The target is a YHS domain protein from Alphaproteobacteria.

Target sequence: MNPIKTLVGGLAVTVALTSTALAAGVDVNATSTGLALRGYDPVAYFTLGEPTAGSLEHTSTYEGATYRFVSAEHKAQFDASPEAFAPQYGGYCAFGTAMGFKFDGDPEVWKIVDGELFLNLSTAVQARWEEDVPGFINTADVQWETIEDKSPEELQAQ

Starting minibinder sequence: SEDQRIINTGFEMLRIIKAIAAELKAAGGEGAERALRKLKALNNAVILTMFSAKAEKMRKEAAQ

Predicted complex (target, then binder):
């Protein structure tokens, strides 16, 4: 006996709009609030040559994460070509990626190699990575194909 | 494998390090800050050990 069946004949339910980008996926290193790069400006590495904090007044969403910029000009550059400025491996540690893990990349520990931005989790890890940058980049590129959609926690359990 | 046991132990150490760091940050003060710097150095050593073990495991698997 189900009185609900009798009541609901012909009812059409209005579909609420849903966001397809509620939060960054595991392919982007973001905080619980979706902030990429701890709020550092990804364009500033290329234009100013140093880690620079972005502003709440200049933001964009890319691949589900929020990026901040020091100026409207940097935001415009990013929006025109986000892949040119976003850090490689979603901003996870480059050496960790080569090892098949996702560790937090530190915005203060960085290097641009052939026009691409890389982060590492610490200066100690960066020093090891710098022993063979081309080799570790090649390895990380291959690893990324298989780990991109896996969480840091999943990769620990393997 | 021995390499995998090193990696697993490393993750346990990182978990403990994170818990201790949280207590030190909550306590605050100059002594906690000095301890946090030492803990950061330990964290880096653990991670580098885990990465070396992973690289060795990958090398062994590629050789098979």

All structures and binding effects described here are computed predictions, not measurements.

## Variant 1: positions 48 and 54

Problem: How does the starting binder fare with isoleucine in place of Leu48 and arginine in place of Lys54, both on helix 2?

Solution: It ranks about the same, so the start remains the current lead. Ile48 keeps target Arg128 and trades target Val125 for Ala124. Although the pose shifts, Arg54 does what lysine does, hydrogen bonding to the target's Met99 backbone and lying against Met99 and Phe101.

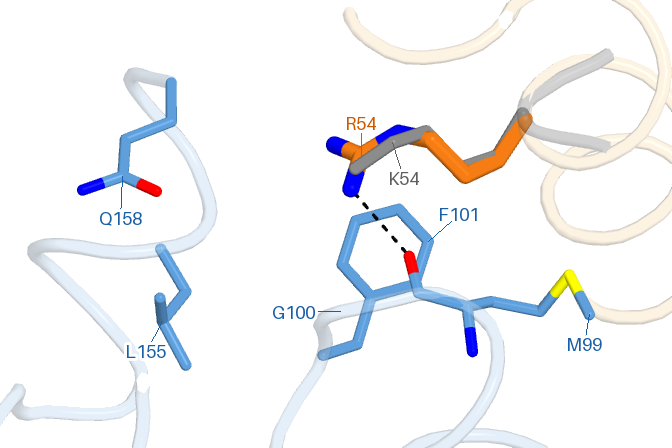
Arginine (orange) in place of Lys54 (gray), with target residues including Met99 and Phe101 in blue. The close-ups each come from a single predicted structure, whose polar contacts are dashed; only those that persist from model to model count as bonds in the text.

## Variant 2: position 51

Problem: What happens with asparagine in place of Phe51, on helix 2?

Solution: Predicted affinity decreases sharply. Phe51 sits in a hydrophobic pocket formed by target Phe95, Gly96, Met99, Phe101, Phe103 and Leu121. With asparagine, no reliable binding arrangement emerges, probably because a polar amide suits that lining poorly.

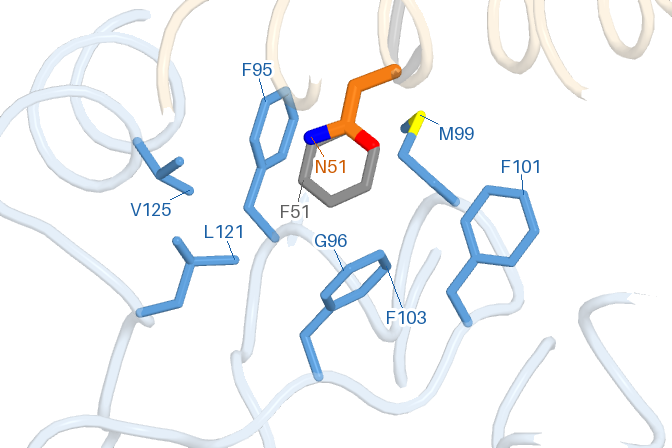
Asparagine in place of Phe51, overlaid on the earlier pose near target Phe95, Met99 and Phe103.

## Variant 3: positions 14 and 51

Problem: What about phenylalanine in place of Leu14, on helix 1, and serine in place of Phe51?

Solution: This variant ranks far lower and cannot be placed with confidence. Both original residues touch target Phe103. Small, polar serine would likely leave the pocket unfilled, though the mutation at 14 may contribute.

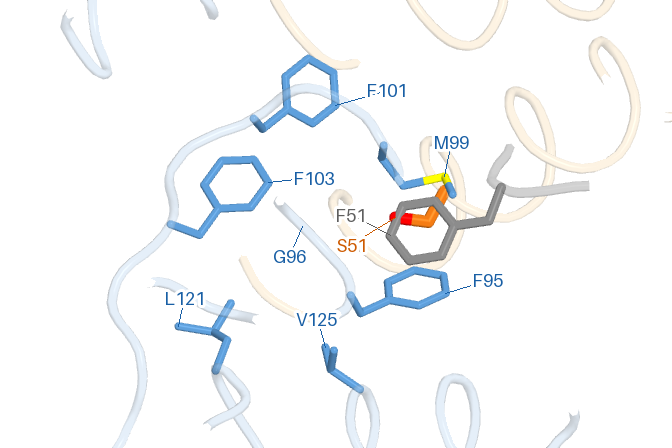
Serine in place of Phe51, with target Phe95, Met99 and Phe103.

## Variant 4: positions 47 and 51

Problem: How does helix 2 take valine in place of Ile47 and isoleucine in place of Phe51?

Solution: Predicted affinity increases, and both mutations enter the current lead. Val47 still touches target Phe103 and Leu121. Ile51 stays in the pocket, exchanging target Phe101 and Leu121 for Val125. Binder Asn44 now rests against target Leu121 and Ser122, and binder Met50 against target Phe103. The smaller side chains may let the helix settle better, but neither can be credited alone.

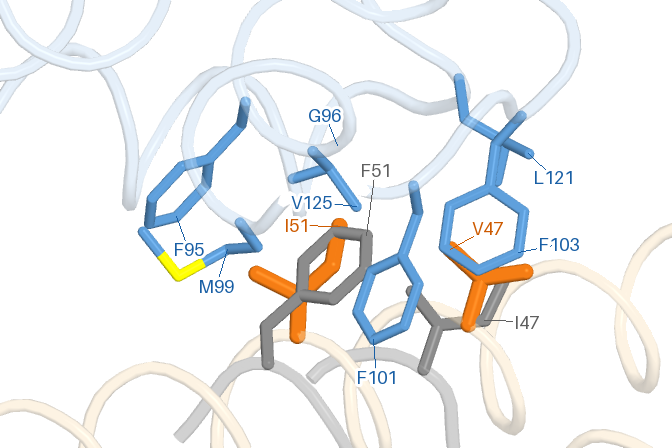
Isoleucine in place of Phe51 and valine in place of Ile47, with target Phe95, Phe103 and Leu121.

## Variant 5: positions 48 and 51

Problem: What follows from arginine in place of Leu48 and methionine in place of Ile51?

Solution: The result is a large predicted loss. Arg48 keeps target Ala124 but loses Val125, while Met51 trades target Gly96 for Phe101. Binder Ser52 loses its hydrogen bond to target Arg128, and binder Arg59 comes near that same arginine. Charge repulsion and poorer packing may both matter.

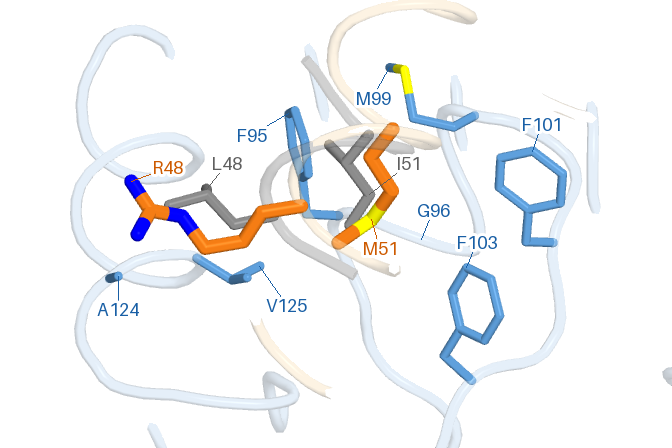
Methionine in place of Ile51 and arginine in place of Leu48, with target Phe95, Ala124 and Val125.

## Variant 6: positions 18 and 44

Problem: What is the effect of leucine in place of Lys18, on helix 1, and aspartate in place of Asn44, on helix 2?

Solution: Predicted affinity is essentially unchanged, and neither mutation is kept. Lys18 only grazes target Glu153, and leucine finds no lasting partner. Asp44, similar in shape to asparagine, preserves the contacts with target Leu121 and Ser122.

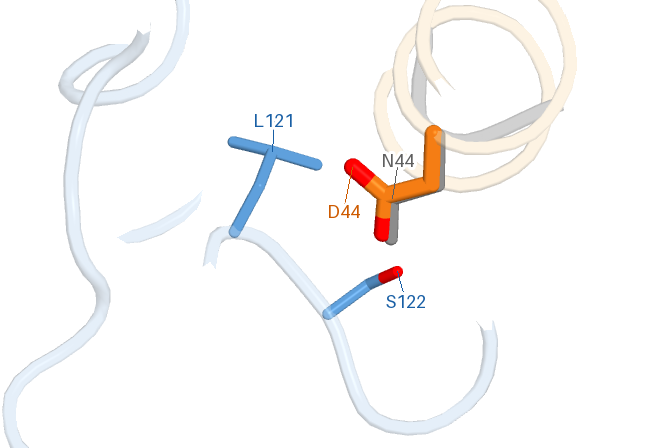
Aspartate in place of Asn44 beside target Leu121 and Ser122, with the old binder overlaid on the new pose.

## Variant 7: positions 48 and 52

Problem: What if helix 2 carries histidine in place of Leu48 and alanine in place of Ser52?

Solution: It is expected to be a much weaker binder, and its placement is uncertain. Alanine cannot make serine's hydrogen bond to target Arg128, and histidine is more polar than the leucine covering target Ala124 and Val125. Either could be responsible.

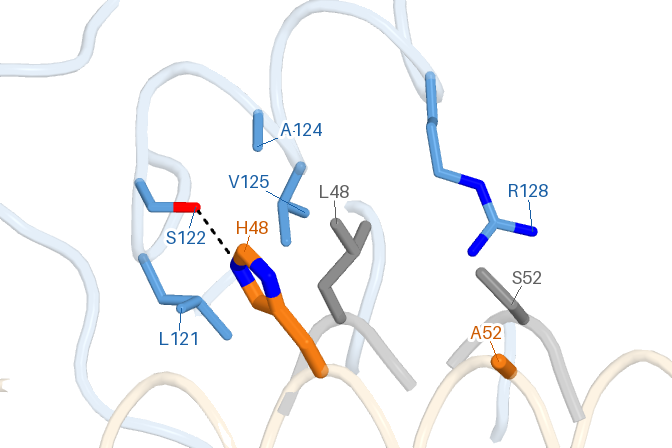
Histidine in place of Leu48 and alanine in place of Ser52, with target Ala124, Val125 and Arg128.

## Variant 8: positions 47 and 54

Problem: How do methionine in place of Val47 and tyrosine in place of Lys54 fare?

Solution: The pair ranks far lower, with no dependable pose. In the current lead, Val47 meets target Phe103 and Leu121, and Lys54 bonds to the target's Met99 backbone. A rigid tyrosine may fail to reproduce that bond, and the longer methionine may fit less well.

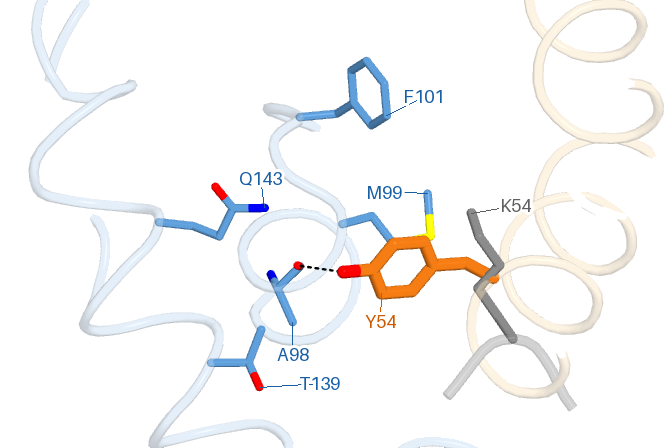
Tyrosine in place of Lys54, with target Ala98, Met99 and Phe101.

## Variant 9: position 54

Problem: What does glutamate in place of Lys54 do alone?

Solution: Predicted affinity decreases steeply, and the binder's position becomes unclear. Lysine lays its carbon chain along target Met99 and Phe101 and donates a hydrogen bond to the Met99 backbone. Glutamate is shorter, negatively charged and unable to donate that bond, which plausibly explains the loss.

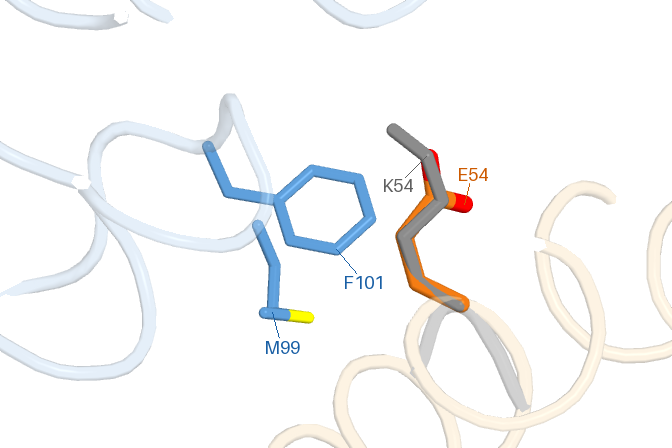
Glutamate in place of Lys54, overlaid on the earlier pose beside target Met99 and Phe101.

## Variant 10: positions 50 and 51

Problem: What comes of isoleucine in place of Met50 and lysine in place of Ile51?

Solution: A large predicted loss follows, without a trustworthy pose. Met50 normally touches target Phe103 while Ile51 occupies the pocket. Burying lysine's charge there is the likely cost, although the mutations are not tested separately.

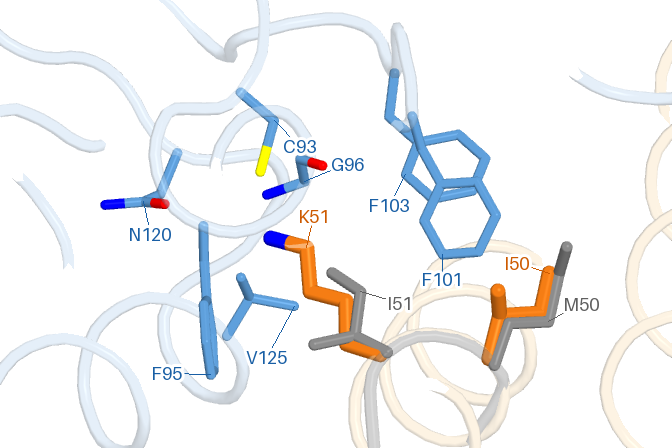
Lysine in place of Ile51 and isoleucine in place of Met50, overlaid on the earlier pose near target Phe95 and Phe103.

## Variant 11: positions 47 and 52

Problem: Where does the binder rank with methionine in place of Val47 and tyrosine in place of Ser52?

Solution: It ranks lower. Met47 retains target Phe103 and Leu121, but Tyr52 leans on target Arg128 without serine's hydrogen bond. Binder Phe11 and Asn44 lose target Phe103 and Ser122, respectively, while binder Met50 gains target Phe101. The added bulk may disturb the fit.

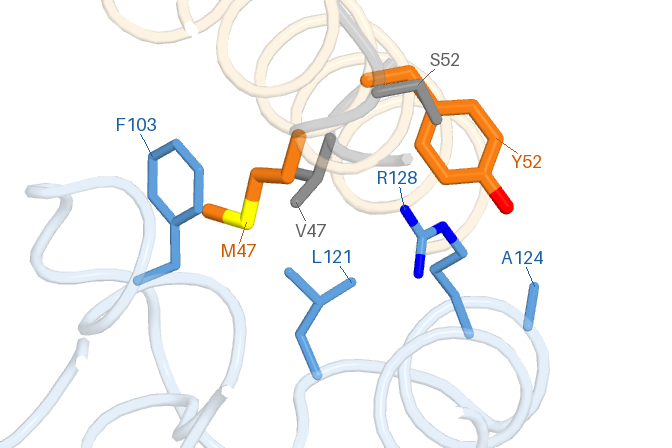
Methionine in place of Val47 and tyrosine in place of Ser52, with target Phe103, Leu121 and Arg128.

## Variant 12: positions 43 and 52

Problem: What about serine in place of Asn43 and arginine in place of Ser52, both on helix 2?

Solution: A much weaker binder is expected, and no convincing pose appears. Asn43 only brushes target Leu121, so suspicion falls on Arg52, which would put a positive charge where serine bonds to target Arg128.

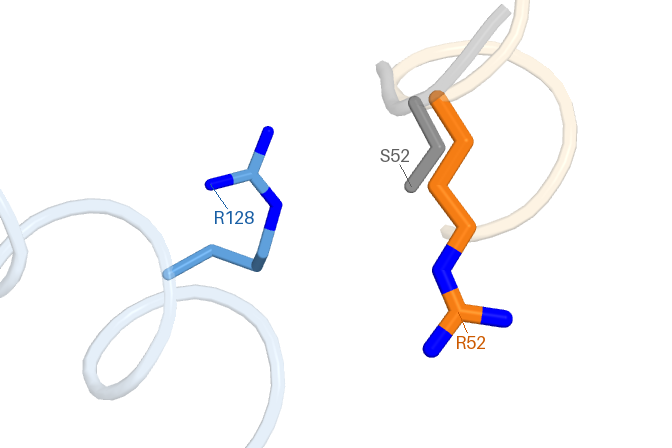
Arginine in place of Ser52, with target Arg128.

## Variant 13: positions 55 and 58

Problem: Late in helix 2, what do glutamate in place of Ala55 and alanine in place of Met58 do?

Solution: Predicted affinity decreases greatly. Ala55 lightly touches target Met99, whereas Glu55 forms a salt bridge with target Arg128. Meanwhile, binder Ser52 loses its bond to that arginine, Ala58 lacks methionine's contact with target Met99, and binder Ile51 leaves target Gly96. The salt bridge apparently cannot offset these losses.

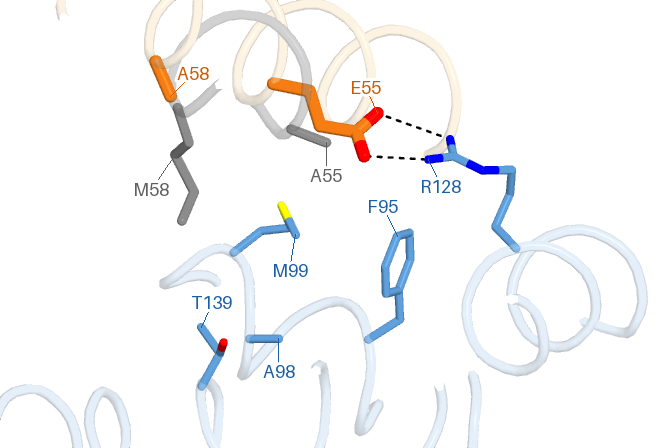
Glutamate in place of Ala55 and alanine in place of Met58, with target Met99 and Arg128.

## Variant 14: position 51

Problem: What happens with leucine in place of Ile51?

Solution: The variant ranks higher and becomes the current lead. Leu51 keeps target Phe95, Gly96, Met99 and Phe103, and reaches Phe101 instead of Val125. Binder Ile7 and Met50 lose target Phe101 and Phe103, respectively. Since leucine and isoleucine are the same size, branching farther from the backbone probably suits this pocket better.

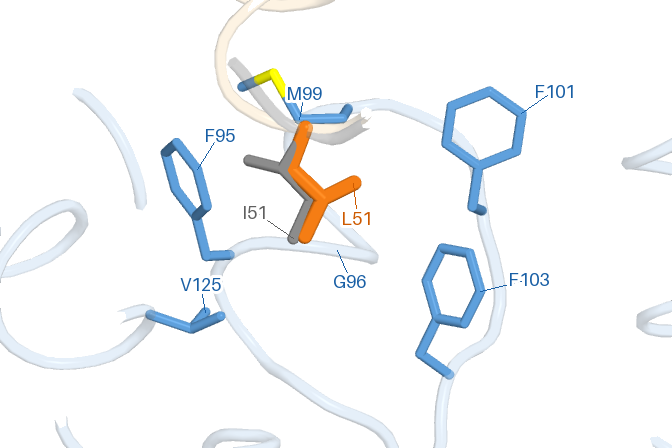
Leucine in place of Ile51, with target Phe95, Met99, Phe101 and Phe103.

## Variant 15: positions 10 and 11

Problem: How does helix 1 take serine in place of Gly10 and alanine in place of Phe11?

Solution: There is a predicted gain, and both mutations join the current lead. Position 10 has no stable target contact either way. Phe11 touches target Phe101, Phe103 and Gln156, whereas alanine merely skims Gln156. Binder Lys18 gains a salt bridge with target Glu153, and binder Met50 reaches target Phe101. Those contacts or a steadier helix might help, but contacts at the mutated positions do not explain the gain.

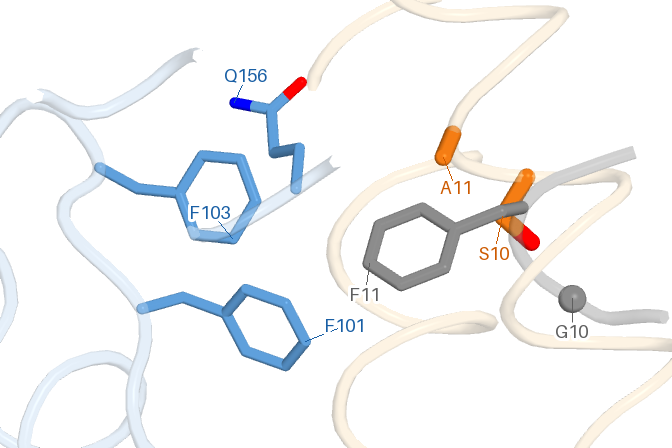
Alanine in place of Phe11 and serine in place of Gly10, with target Phe101, Phe103 and Gln156.

## Variant 16: positions 14 and 48

Problem: What follows from tyrosine in place of Leu14 and valine in place of Leu48?

Solution: Predicted affinity decreases. Tyr14 keeps target Phe103 and adds Gln156, while Val48 still meets target Ala124 and Val125, so the contacts offer no clear reason. Valine's weaker preference for helices is one possibility.

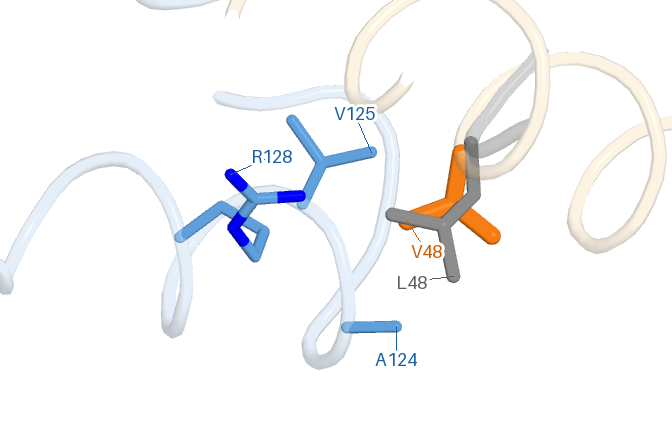
Valine in place of Leu48, with target Ala124, Val125 and Arg128.

## Variant 17: positions 27 and 48

Problem: What is the effect of tryptophan in place of Ala27, on helix 1, and phenylalanine in place of Leu48?

Solution: The ranking hardly moves, so the current lead stands. Neither residue at 27 steadily touches the target. Phe48 keeps target Ala124 and Val125 and adds Arg128, suggesting room for a larger hydrophobic group without evident benefit.

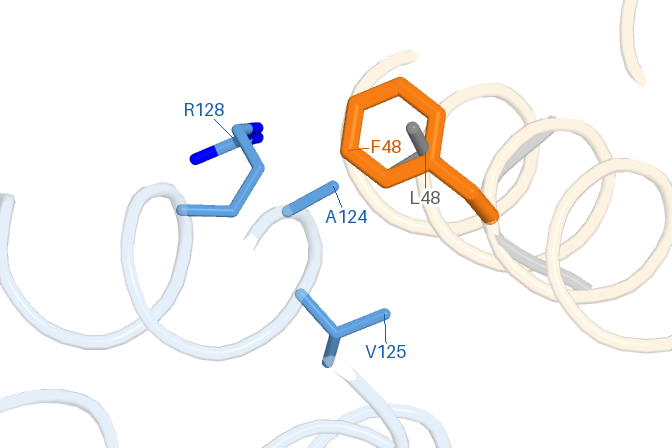
Phenylalanine in place of Leu48, with target Ala124, Val125 and Arg128.

## The design and its interface

Variant 15 is the best overall and ranks far higher than the start, carrying Ser10, Ala11, Val47 and Leu51.

Final sequence: SEDQRIINTSAEMLRIIKAIAAELKAAGGEGAERALRKLKALNNAVVLTMLSAKAEKMRKEAAQ

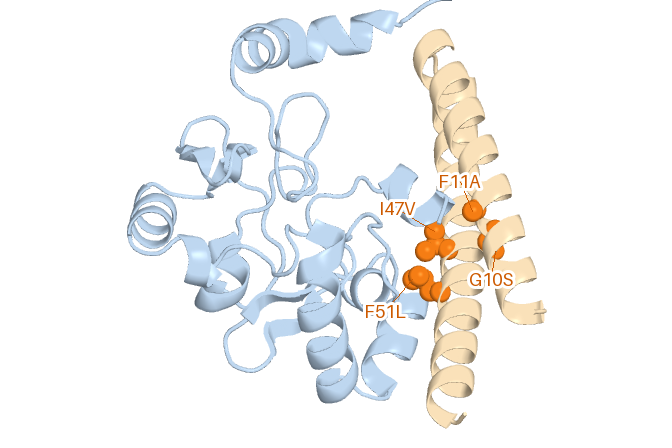
The final complex, with the target pale blue, the binder pale orange and side chains that differ from the start as orange spheres.

The predictions favor a hydrophobic face on binder helix 2, centered on leucine at 51 among target Phe95, Gly96, Met99, Phe101 and Phe103. Around it, binder Leu14, Val47 and Met50 cover target Phe103, while binder Ala55 and Met58 meet target Met99. Binder position 48, near target Ala124, appears to accept leucine, isoleucine or phenylalanine.

At the edges, they favor a long, positive hydrogen bond donor at 54 for the target's Met99 backbone, and a small serine at 52 for target Arg128. On helix 1 they favor Ser10 and Ala11 together, with Lys18 reaching target Glu153.

They disfavor polar or charged residues at 51 and glutamate at 54. With less certainty, because the mutations come in pairs, they also argue against methionine at 47, bulk at 52, trimming Met58 and adding positive charge near target Arg128.